# Minibinder mutations against a Cellulomonas thioredoxin family protein

The target was a thioredoxin family protein from Cellulomonas.

Target sequence: MLEIPGATTGAPIPRVTVVRSPACHLCDSALQTLGRLREVVALDVEVLEIGSEQGARLVAEHRPPMSPLVLLDDAFVSSGKLRVGHLIDLLRERGSDVHLAAVR

Starting binder: MRRLAEKAYKKYKKILPRYIKAGRGEEGLRVLVKLAKRDIPELRKYSDNDLIDALDDAWFDDQERNN

Structure prediction before any mutation:
């Protein structure tokens, strides 16, 4: 019986979930900002439509006043215009080193 | 543009709670943009999306002041 390594992924990175609405400028703007943030912070960005089963469940749970709803892992970050400074503060509070990630 | 957008926000912000309660906050901001451009011609040179950003900032600041 042999143990076979190699199916392991790398270290876990924070996941940002964006629940977006159709035809939503604030959603587009938030995704652009997250794209820029990913150049300097290791993030996994997940985008859900508000009409999807998972998206609708998150909206029912968090009841955001505006789209998009933005979560870090499962914790509320913002709704409406993304408050990127708040997101960075939350990343640091969770023990993430907000540092320049190697970008390729 | 920011000062003029804040002026329009103060005049029309009462429309927003119904939209927000219905989960249609950005639609409310778009209605506010139309009213702002009707009343303040200088705002017509800015895109609707730029004004949505400014009006969302005004709304967010209003919520944070809590006075």
């Amino acid at each position: 019986m042999l143990e076979i390594p190699g199916a392991t992924t790398g270290a876990p990175i924070p996941r940002v979930t964006v629940v977006r609405s159709p035809a939503c400028h604030l959603c587009d703007s938030a995704l652009q900002t997250l794209g820029r943030l990913r150049e300097v912070v290791a993030l996994d960005v997940e985008v859900l439509e508000i009409g999807s089963e998972q998206g609708a469940r998150l909206v029912a749970e968090h009841r955001p006043p505006m789209s998009p709803l933005v979560l870090l892992d499962d914790a509320f970050v913002s709704s409406g215009k993304l408050r990127v400074g708040h997101l960075i503060d939350l990343l640091r509070e969770r023990g993430s080193d907000v540092h320049l990630a190697a970008v390729r | 543009m920011r000062r003029l957008a804040e002026k329009a926000y103060k005049k029309y912000k009462k429309i927003l709670p119904r939209y927000i309660k219905a989960g249609r906050g950005e639609e409310g901001l778009r209605v506010l943009v139309k009213l702002a451009k009707r009343d303040i011609p200088e705002l017509r040179k800015y895109s609707d999306n730029d004004l949505i950003d400014a009006l969302d900032d005004a709304w967010f600041d209003d919520q944070e002041r809590n006075n």

All structures and outcomes here were predicted by computation, and none was confirmed by experiment.

## I20W and N49T

Predicted affinity with I20W and N49T was compromised relative to the starting binder, the first reference. Binder I20, in helix 1, had rested against target P65 and M66, and binder N49, in helix 4, against target H25. The mutant could not be placed reliably on the target. Tryptophan may have been too bulky for the proline and methionine surface, but this design did not separate the mutations.

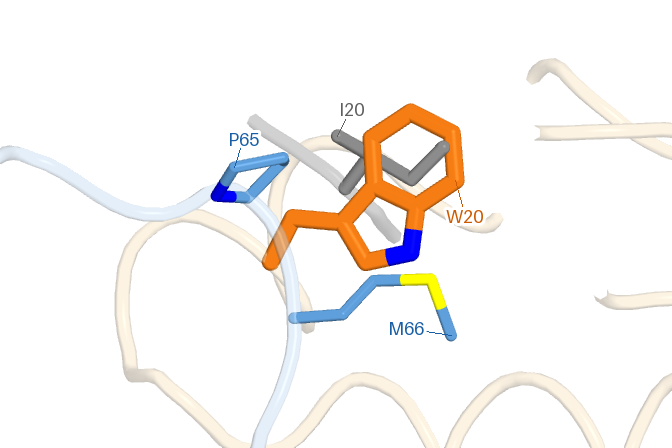
I20W near target P65 and M66, with the old side chain gray, the new one orange and target residues blue. These views use one predicted model apiece and draw its polar contacts as dashes; some don't hold up in repeat predictions, and the text doesn't count them.

## N49T

On its own, N49T was predicted to destabilize binding. The asparagine had lain against target H25, and with threonine no dependable complex emerged. Threonine is shorter and branches close to the backbone, so it may have met the histidine ring less well. This mutation could also have contributed to the preceding loss.

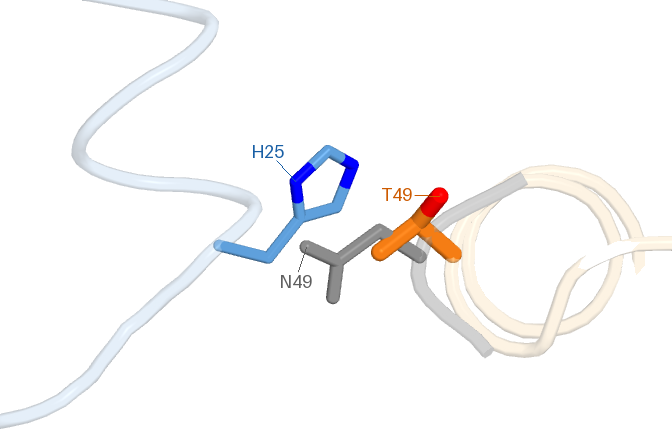
N49T beside target H25.

## N49S and D56E

With N49S and D56E, the binder was expected to bind less tightly. Binder D56, in helix 4, had hydrogen-bonded to the backbone of target K81 and formed a salt bridge with target R83. Glutamate keeps that charge but carries it farther out, while serine shortens the side chain facing target H25. Either could have spoiled the fit, but the modelled complex was too uncertain to tell.

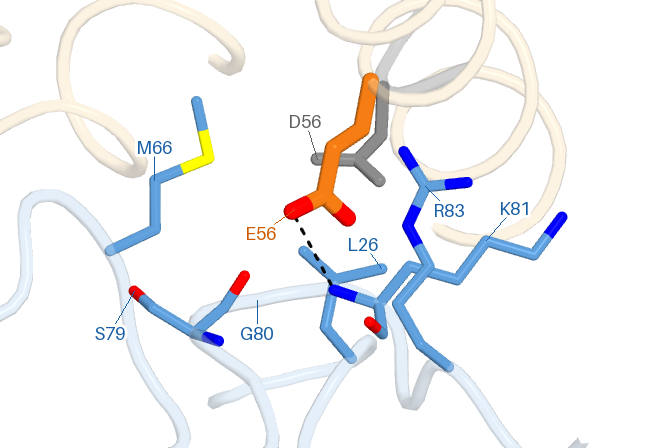
D56E with target L26, M66, S79, G80, K81 and R83.

## E26Q

E26Q was expected to leave binding about as it was. Binder E26, in helix 2, had sat against target C24, H25 and L26, hydrogen-bonding to the backbone of H25 and L26. Glutamine kept the contact with target C24 and bonded to the backbone of target S67 instead. Its amide can both donate and accept hydrogen bonds, and the new partner may have offset the losses. The mutation was not kept.

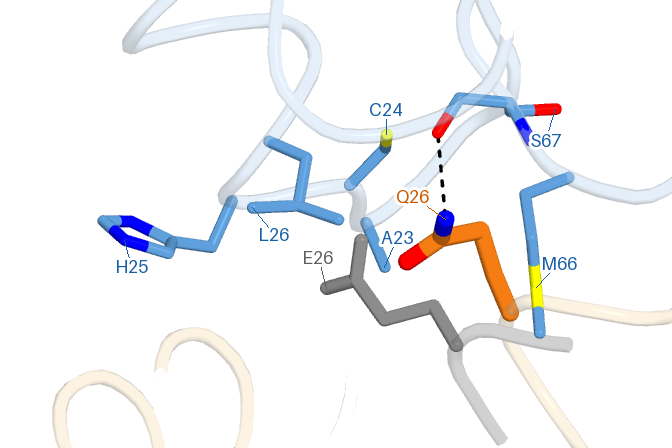
E26Q among target A23, C24, H25, L26, M66 and S67.

## I20V and D56L

The computed call for I20V with D56L was worse. Valine offered less hydrophobic surface to target P65 and M66, and leucine could reproduce neither the aspartate's hydrogen bond to target K81 nor its salt bridge to target R83. Both were plausible costs, though no trustworthy structure was available to check them.

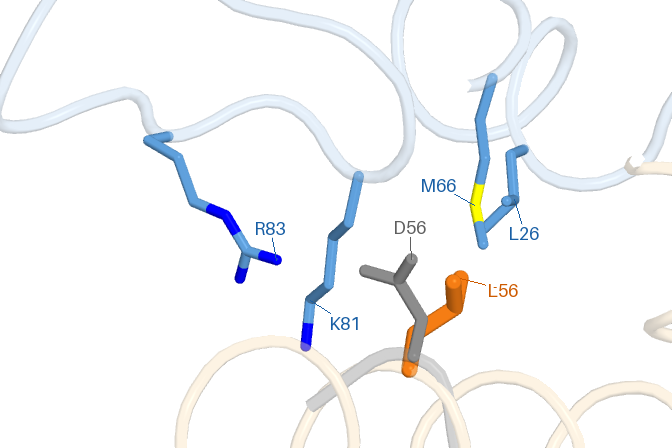
D56L laid onto the earlier design's pose, near target L26, M66, K81 and R83.

## E26L

According to the structural model, E26L decreased binding, and the binder's placement became uncertain. A leucine side chain cannot hydrogen-bond to the backbone of target H25 and L26 as the glutamate had. Since glutamine had been tolerated, a polar tip seemed to matter more here than the charge itself.

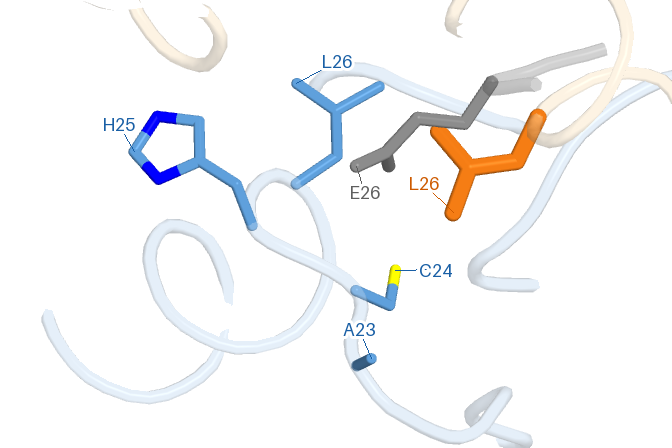
E26L beside target A23, C24, H25 and L26.

## I20L

Predicted affinity with I20L was greatly improved. Leucine touched target P65 and M66 just as isoleucine had, but binder G25, in helix 2, gained a backbone-to-backbone hydrogen bond with target P65. Leucine has the same size as isoleucine and branches one carbon farther out, which may have let the two backbones settle closer together. This design became the reference.

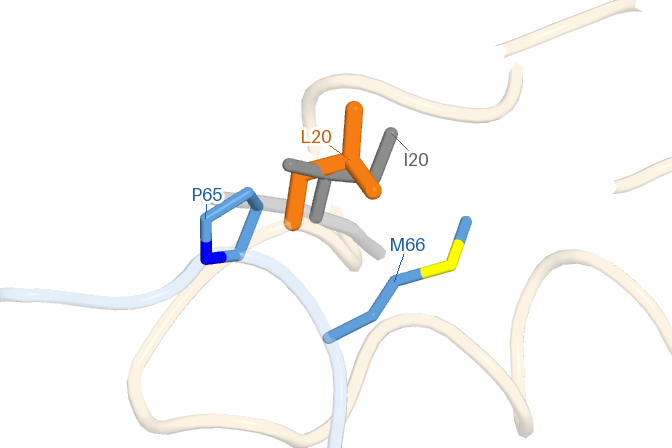
I20L against target P65 and M66.

## D53S and F60Q

The computed verdict on D53S with F60Q, both in helix 4, was stabilizing for binding. Binder D53 had touched and hydrogen-bonded to target H25, whereas serine only grazed the target. Glutamine at binder position 60 kept the phenylalanine's contact with target R83 and added a hydrogen bond to the backbone of target K81.

Neighboring contacts shifted too. Binder D56 lost its salt bridge to target R83 and came against target G80, and binder I52 lost touch with target H25. Target R83 gained a backbone hydrogen bond with binder D57 and a salt bridge with binder D61. The richer polar network there may have outweighed the losses, although neither mutation could be credited alone. Both joined I20L in the new reference.

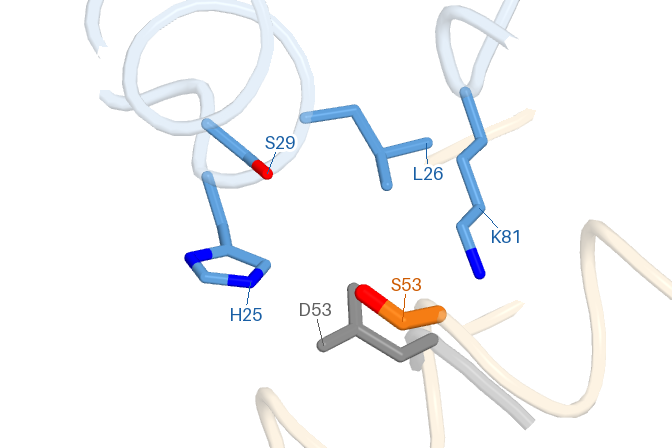
D53S with target H25, L26, S29 and K81.

## E26D and Q60E

With E26D and Q60E, the binder was expected to bind far less tightly. Aspartate, one carbon shorter than glutamate, only brushed the target and lacked the hydrogen bond to the backbone of target H25. Binder E60 formed a salt bridge with target R83 but gave up the bond to the backbone of target K81.

Binder D56 lost its contact with target G80, and binder D57 lost its packing against target K81 and its backbone hydrogen bond with target R83. New contacts from binder N49 and I52 to target H25 did not compensate. Reaching the target backbone appeared to be worth more than an added charge pair, though the mutations were not separated.

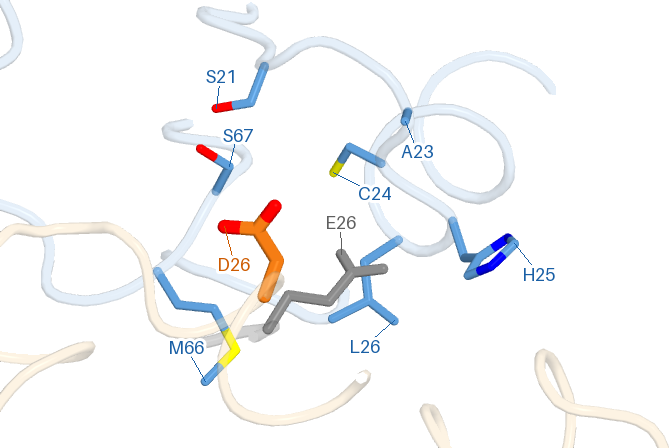
E26D among target S21, C24, H25, L26, M66 and S67.

## R24Q and G25V

R24Q with G25V was expected to weaken binding sharply, and no reliable arrangement of the complex was found. Binder R24, in a loop, had only skimmed target P65, while binder G25 had bonded to that proline's backbone. Glycine permits a close approach that valine could have obstructed, although losing the arginine may also have mattered.

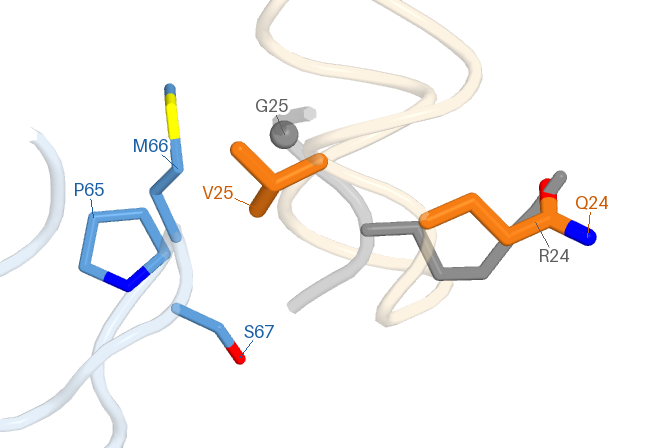
G25V and R24Q laid onto the earlier design's pose, near target P65, M66 and S67.

## L20I and Q60R

For L20I with Q60R, the computed call was far worse, with the binding geometry left unresolved. L20I undid the favorable mutation beside target P65. Q60R replaced the glutamine bonded to the backbone of target K81 and put a positive charge near target K81 and R83. The reversal alone might have explained the loss, and repulsion may have added to it.

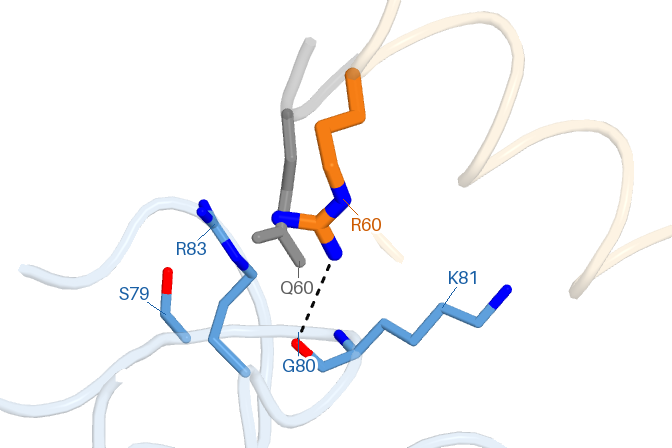
Q60R near target S79, G80, K81 and R83.

## E26L and W59L

According to the structural model, E26L with W59L greatly decreased binding, and the resulting complex was too doubtful to interpret. E26L, already unfavorable alone in the starting binder, removed the group that bonded to the backbone of target H25. Binder W59, in helix 4, had lain against target P65 and M66. Leucine would probably cover less of that surface, but its share of the loss was unknown.

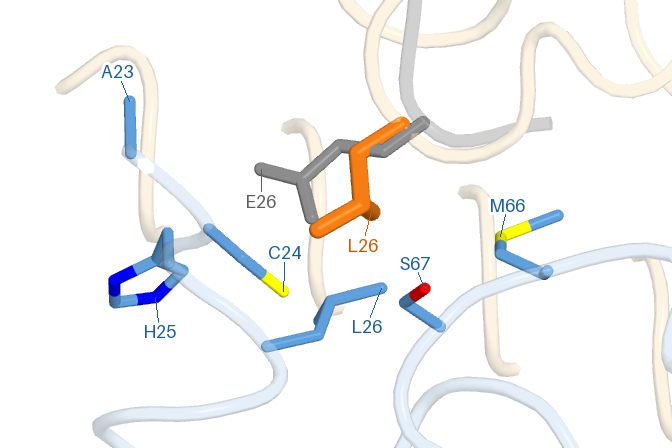
E26L laid onto the earlier design's pose, with target C24, H25, L26, M66 and S67.

## D57K

Predicted affinity with D57K was severely compromised. Binder D57, in helix 4, had formed salt bridges with target K81 and R83, and the lysine mutant had no well-defined position on the target. Reversing the charge most likely turned attraction into repulsion at this basic loop.

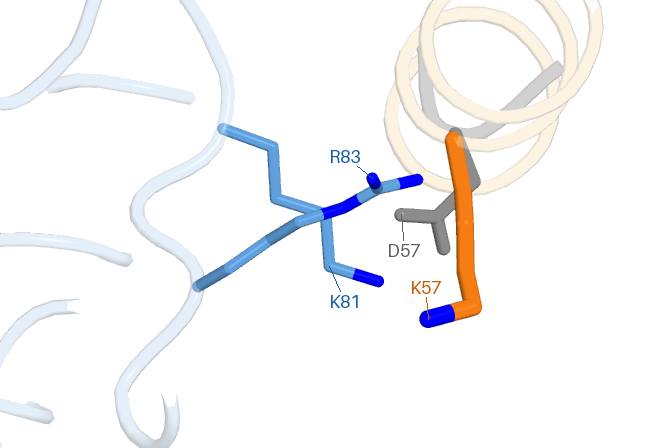
D57K laid onto the earlier design's pose, beside target K81 and R83.

## L20H and N49S

L20H with N49S received a computed verdict of destabilizing for binding. Histidine touched target P65 and M66, where the reference leucine touched only P65. Serine stayed against target H25 and added a backbone hydrogen bond with it, and binder Q60 gained a hydrogen bond to target R83.

However, binder W59 came away from target P65 and M66, and binder D56 from target G80. The lost tryptophan packing may have cost more than the new hydrogen bonds returned. Which mutation displaced it was unclear.

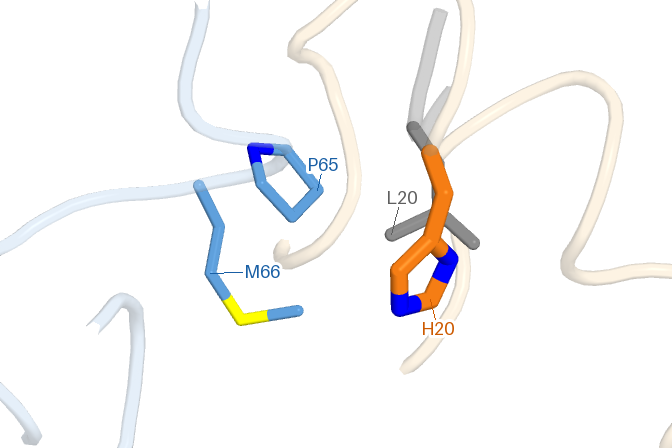
L20H against target P65 and M66.

## R24L

With R24L, the binder was expected to bind much less tightly. The arginine had made only glancing contact with target P65, and leucine made no consistent contact at all. The backbone hydrogen bond between binder G25 and target P65 also disappeared. This suggested that the arginine worked indirectly, perhaps by holding the binder loop in a shape that presented the glycine.

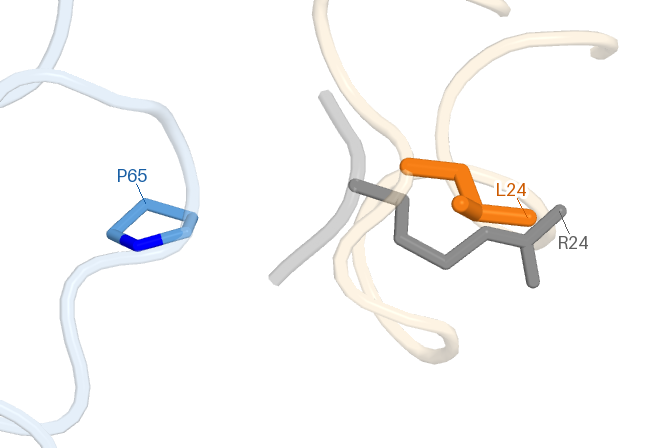
R24L near target P65.

## E26V and D57W

E26V with D57W was expected to weaken binding greatly, and no credible complex was obtained. Valine lacked the glutamate's reach and its means of bonding to the backbone of target H25. Tryptophan put a large neutral ring where aspartate had paired with target K81 and R83. Either loss of polar chemistry could have been responsible.

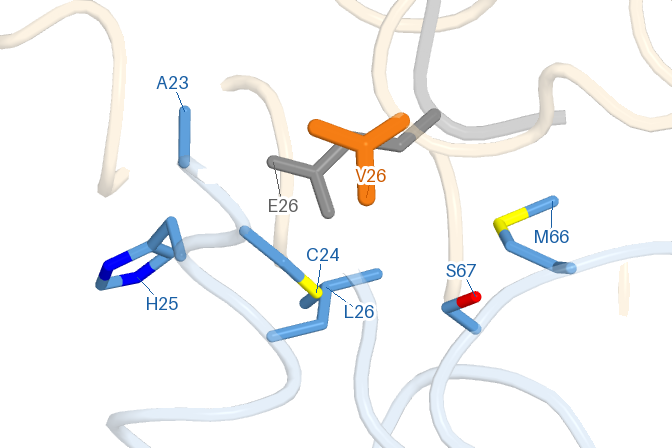
E26V laid onto the earlier design's pose, among target C24, H25, L26, M66 and S67.

## N49L

The computed call on N49L was worse. Leucine lay against target H25 just as asparagine had, so the contacts did not explain the difference.

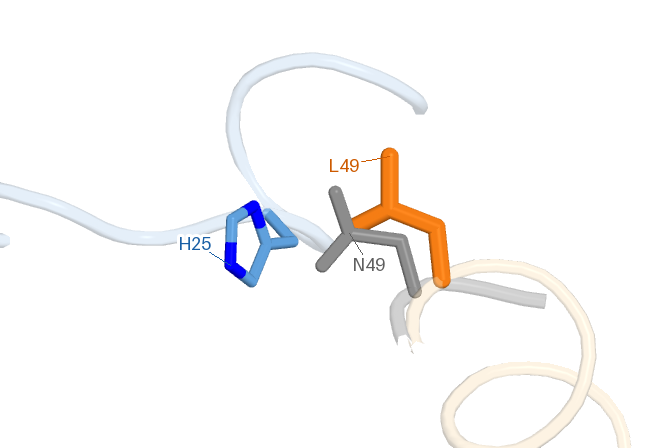
N49L beside target H25.

## E64Q

According to the structural model, E64Q strongly decreased binding. Binder E64, in helix 4, had formed a salt bridge with target R83, and glutamine made a hydrogen bond in its place. Because the two side chains are nearly the same shape, the result pointed to the negative charge as the important feature.

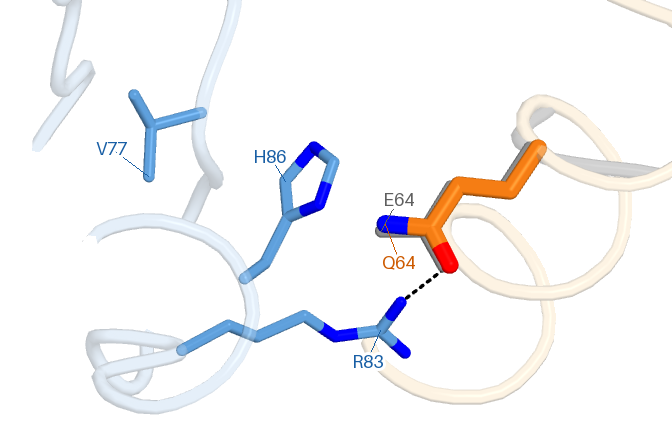
E64Q with the old binder laid onto the new pose, near target V77, R83 and H86.

## I20L, D53S and F60Q together

The best design overall carried I20L, D53S and F60Q, with none of the later mutations kept. It was predicted to bind far better than the starting binder, and its interface was modelled with confidence.

Final binder: MRRLAEKAYKKYKKILPRYLKAGRGEEGLRVLVKLAKRDIPELRKYSDNDLISALDDAWQDDQERNN

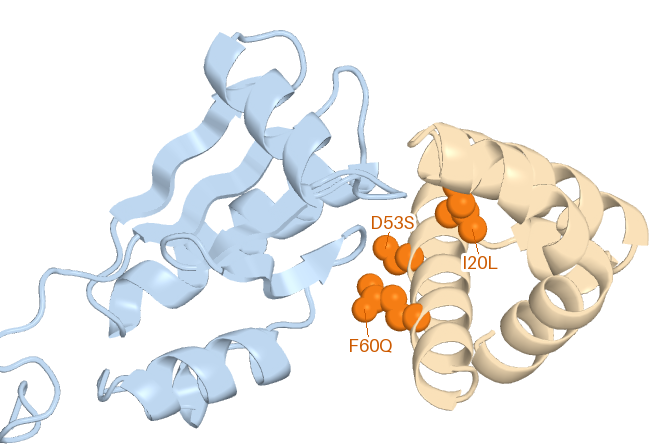
The whole final complex, with the target pale blue, the binder pale orange and side chains that differ from the start as orange spheres.

## What the predictions favored

At target P65 and M66, the predictions favored hydrophobic packing from binder L20, L29 and W59, with leucine much preferred to isoleucine at position 20. Binder G25 supplied a backbone hydrogen bond there, apparently supported by binder R24.

At target C24, H25 and L26, they favored a long polar side chain at binder position 26, either glutamate or, in the starting binder, glutamine. Asparagine at binder position 49 did better than threonine or leucine, and binder I52 provided packing against target L26.

At target K81 and R83, they favored an acidic face on helix 4, made of binder D56, D57, D61 and E64, with the clearest evidence for D57 and E64. Binder Q60, introduced together with S53, added a hydrogen bond to the target backbone.

The changes to avoid, on these predictions, were a positive charge at binder position 57, loss of charge at 64, and leucine at 24 or 26. Shorter side chains at binder position 26, a charge at 60, and replacements of G25, D56 or W59 also fared poorly, though they were tested only alongside other mutations.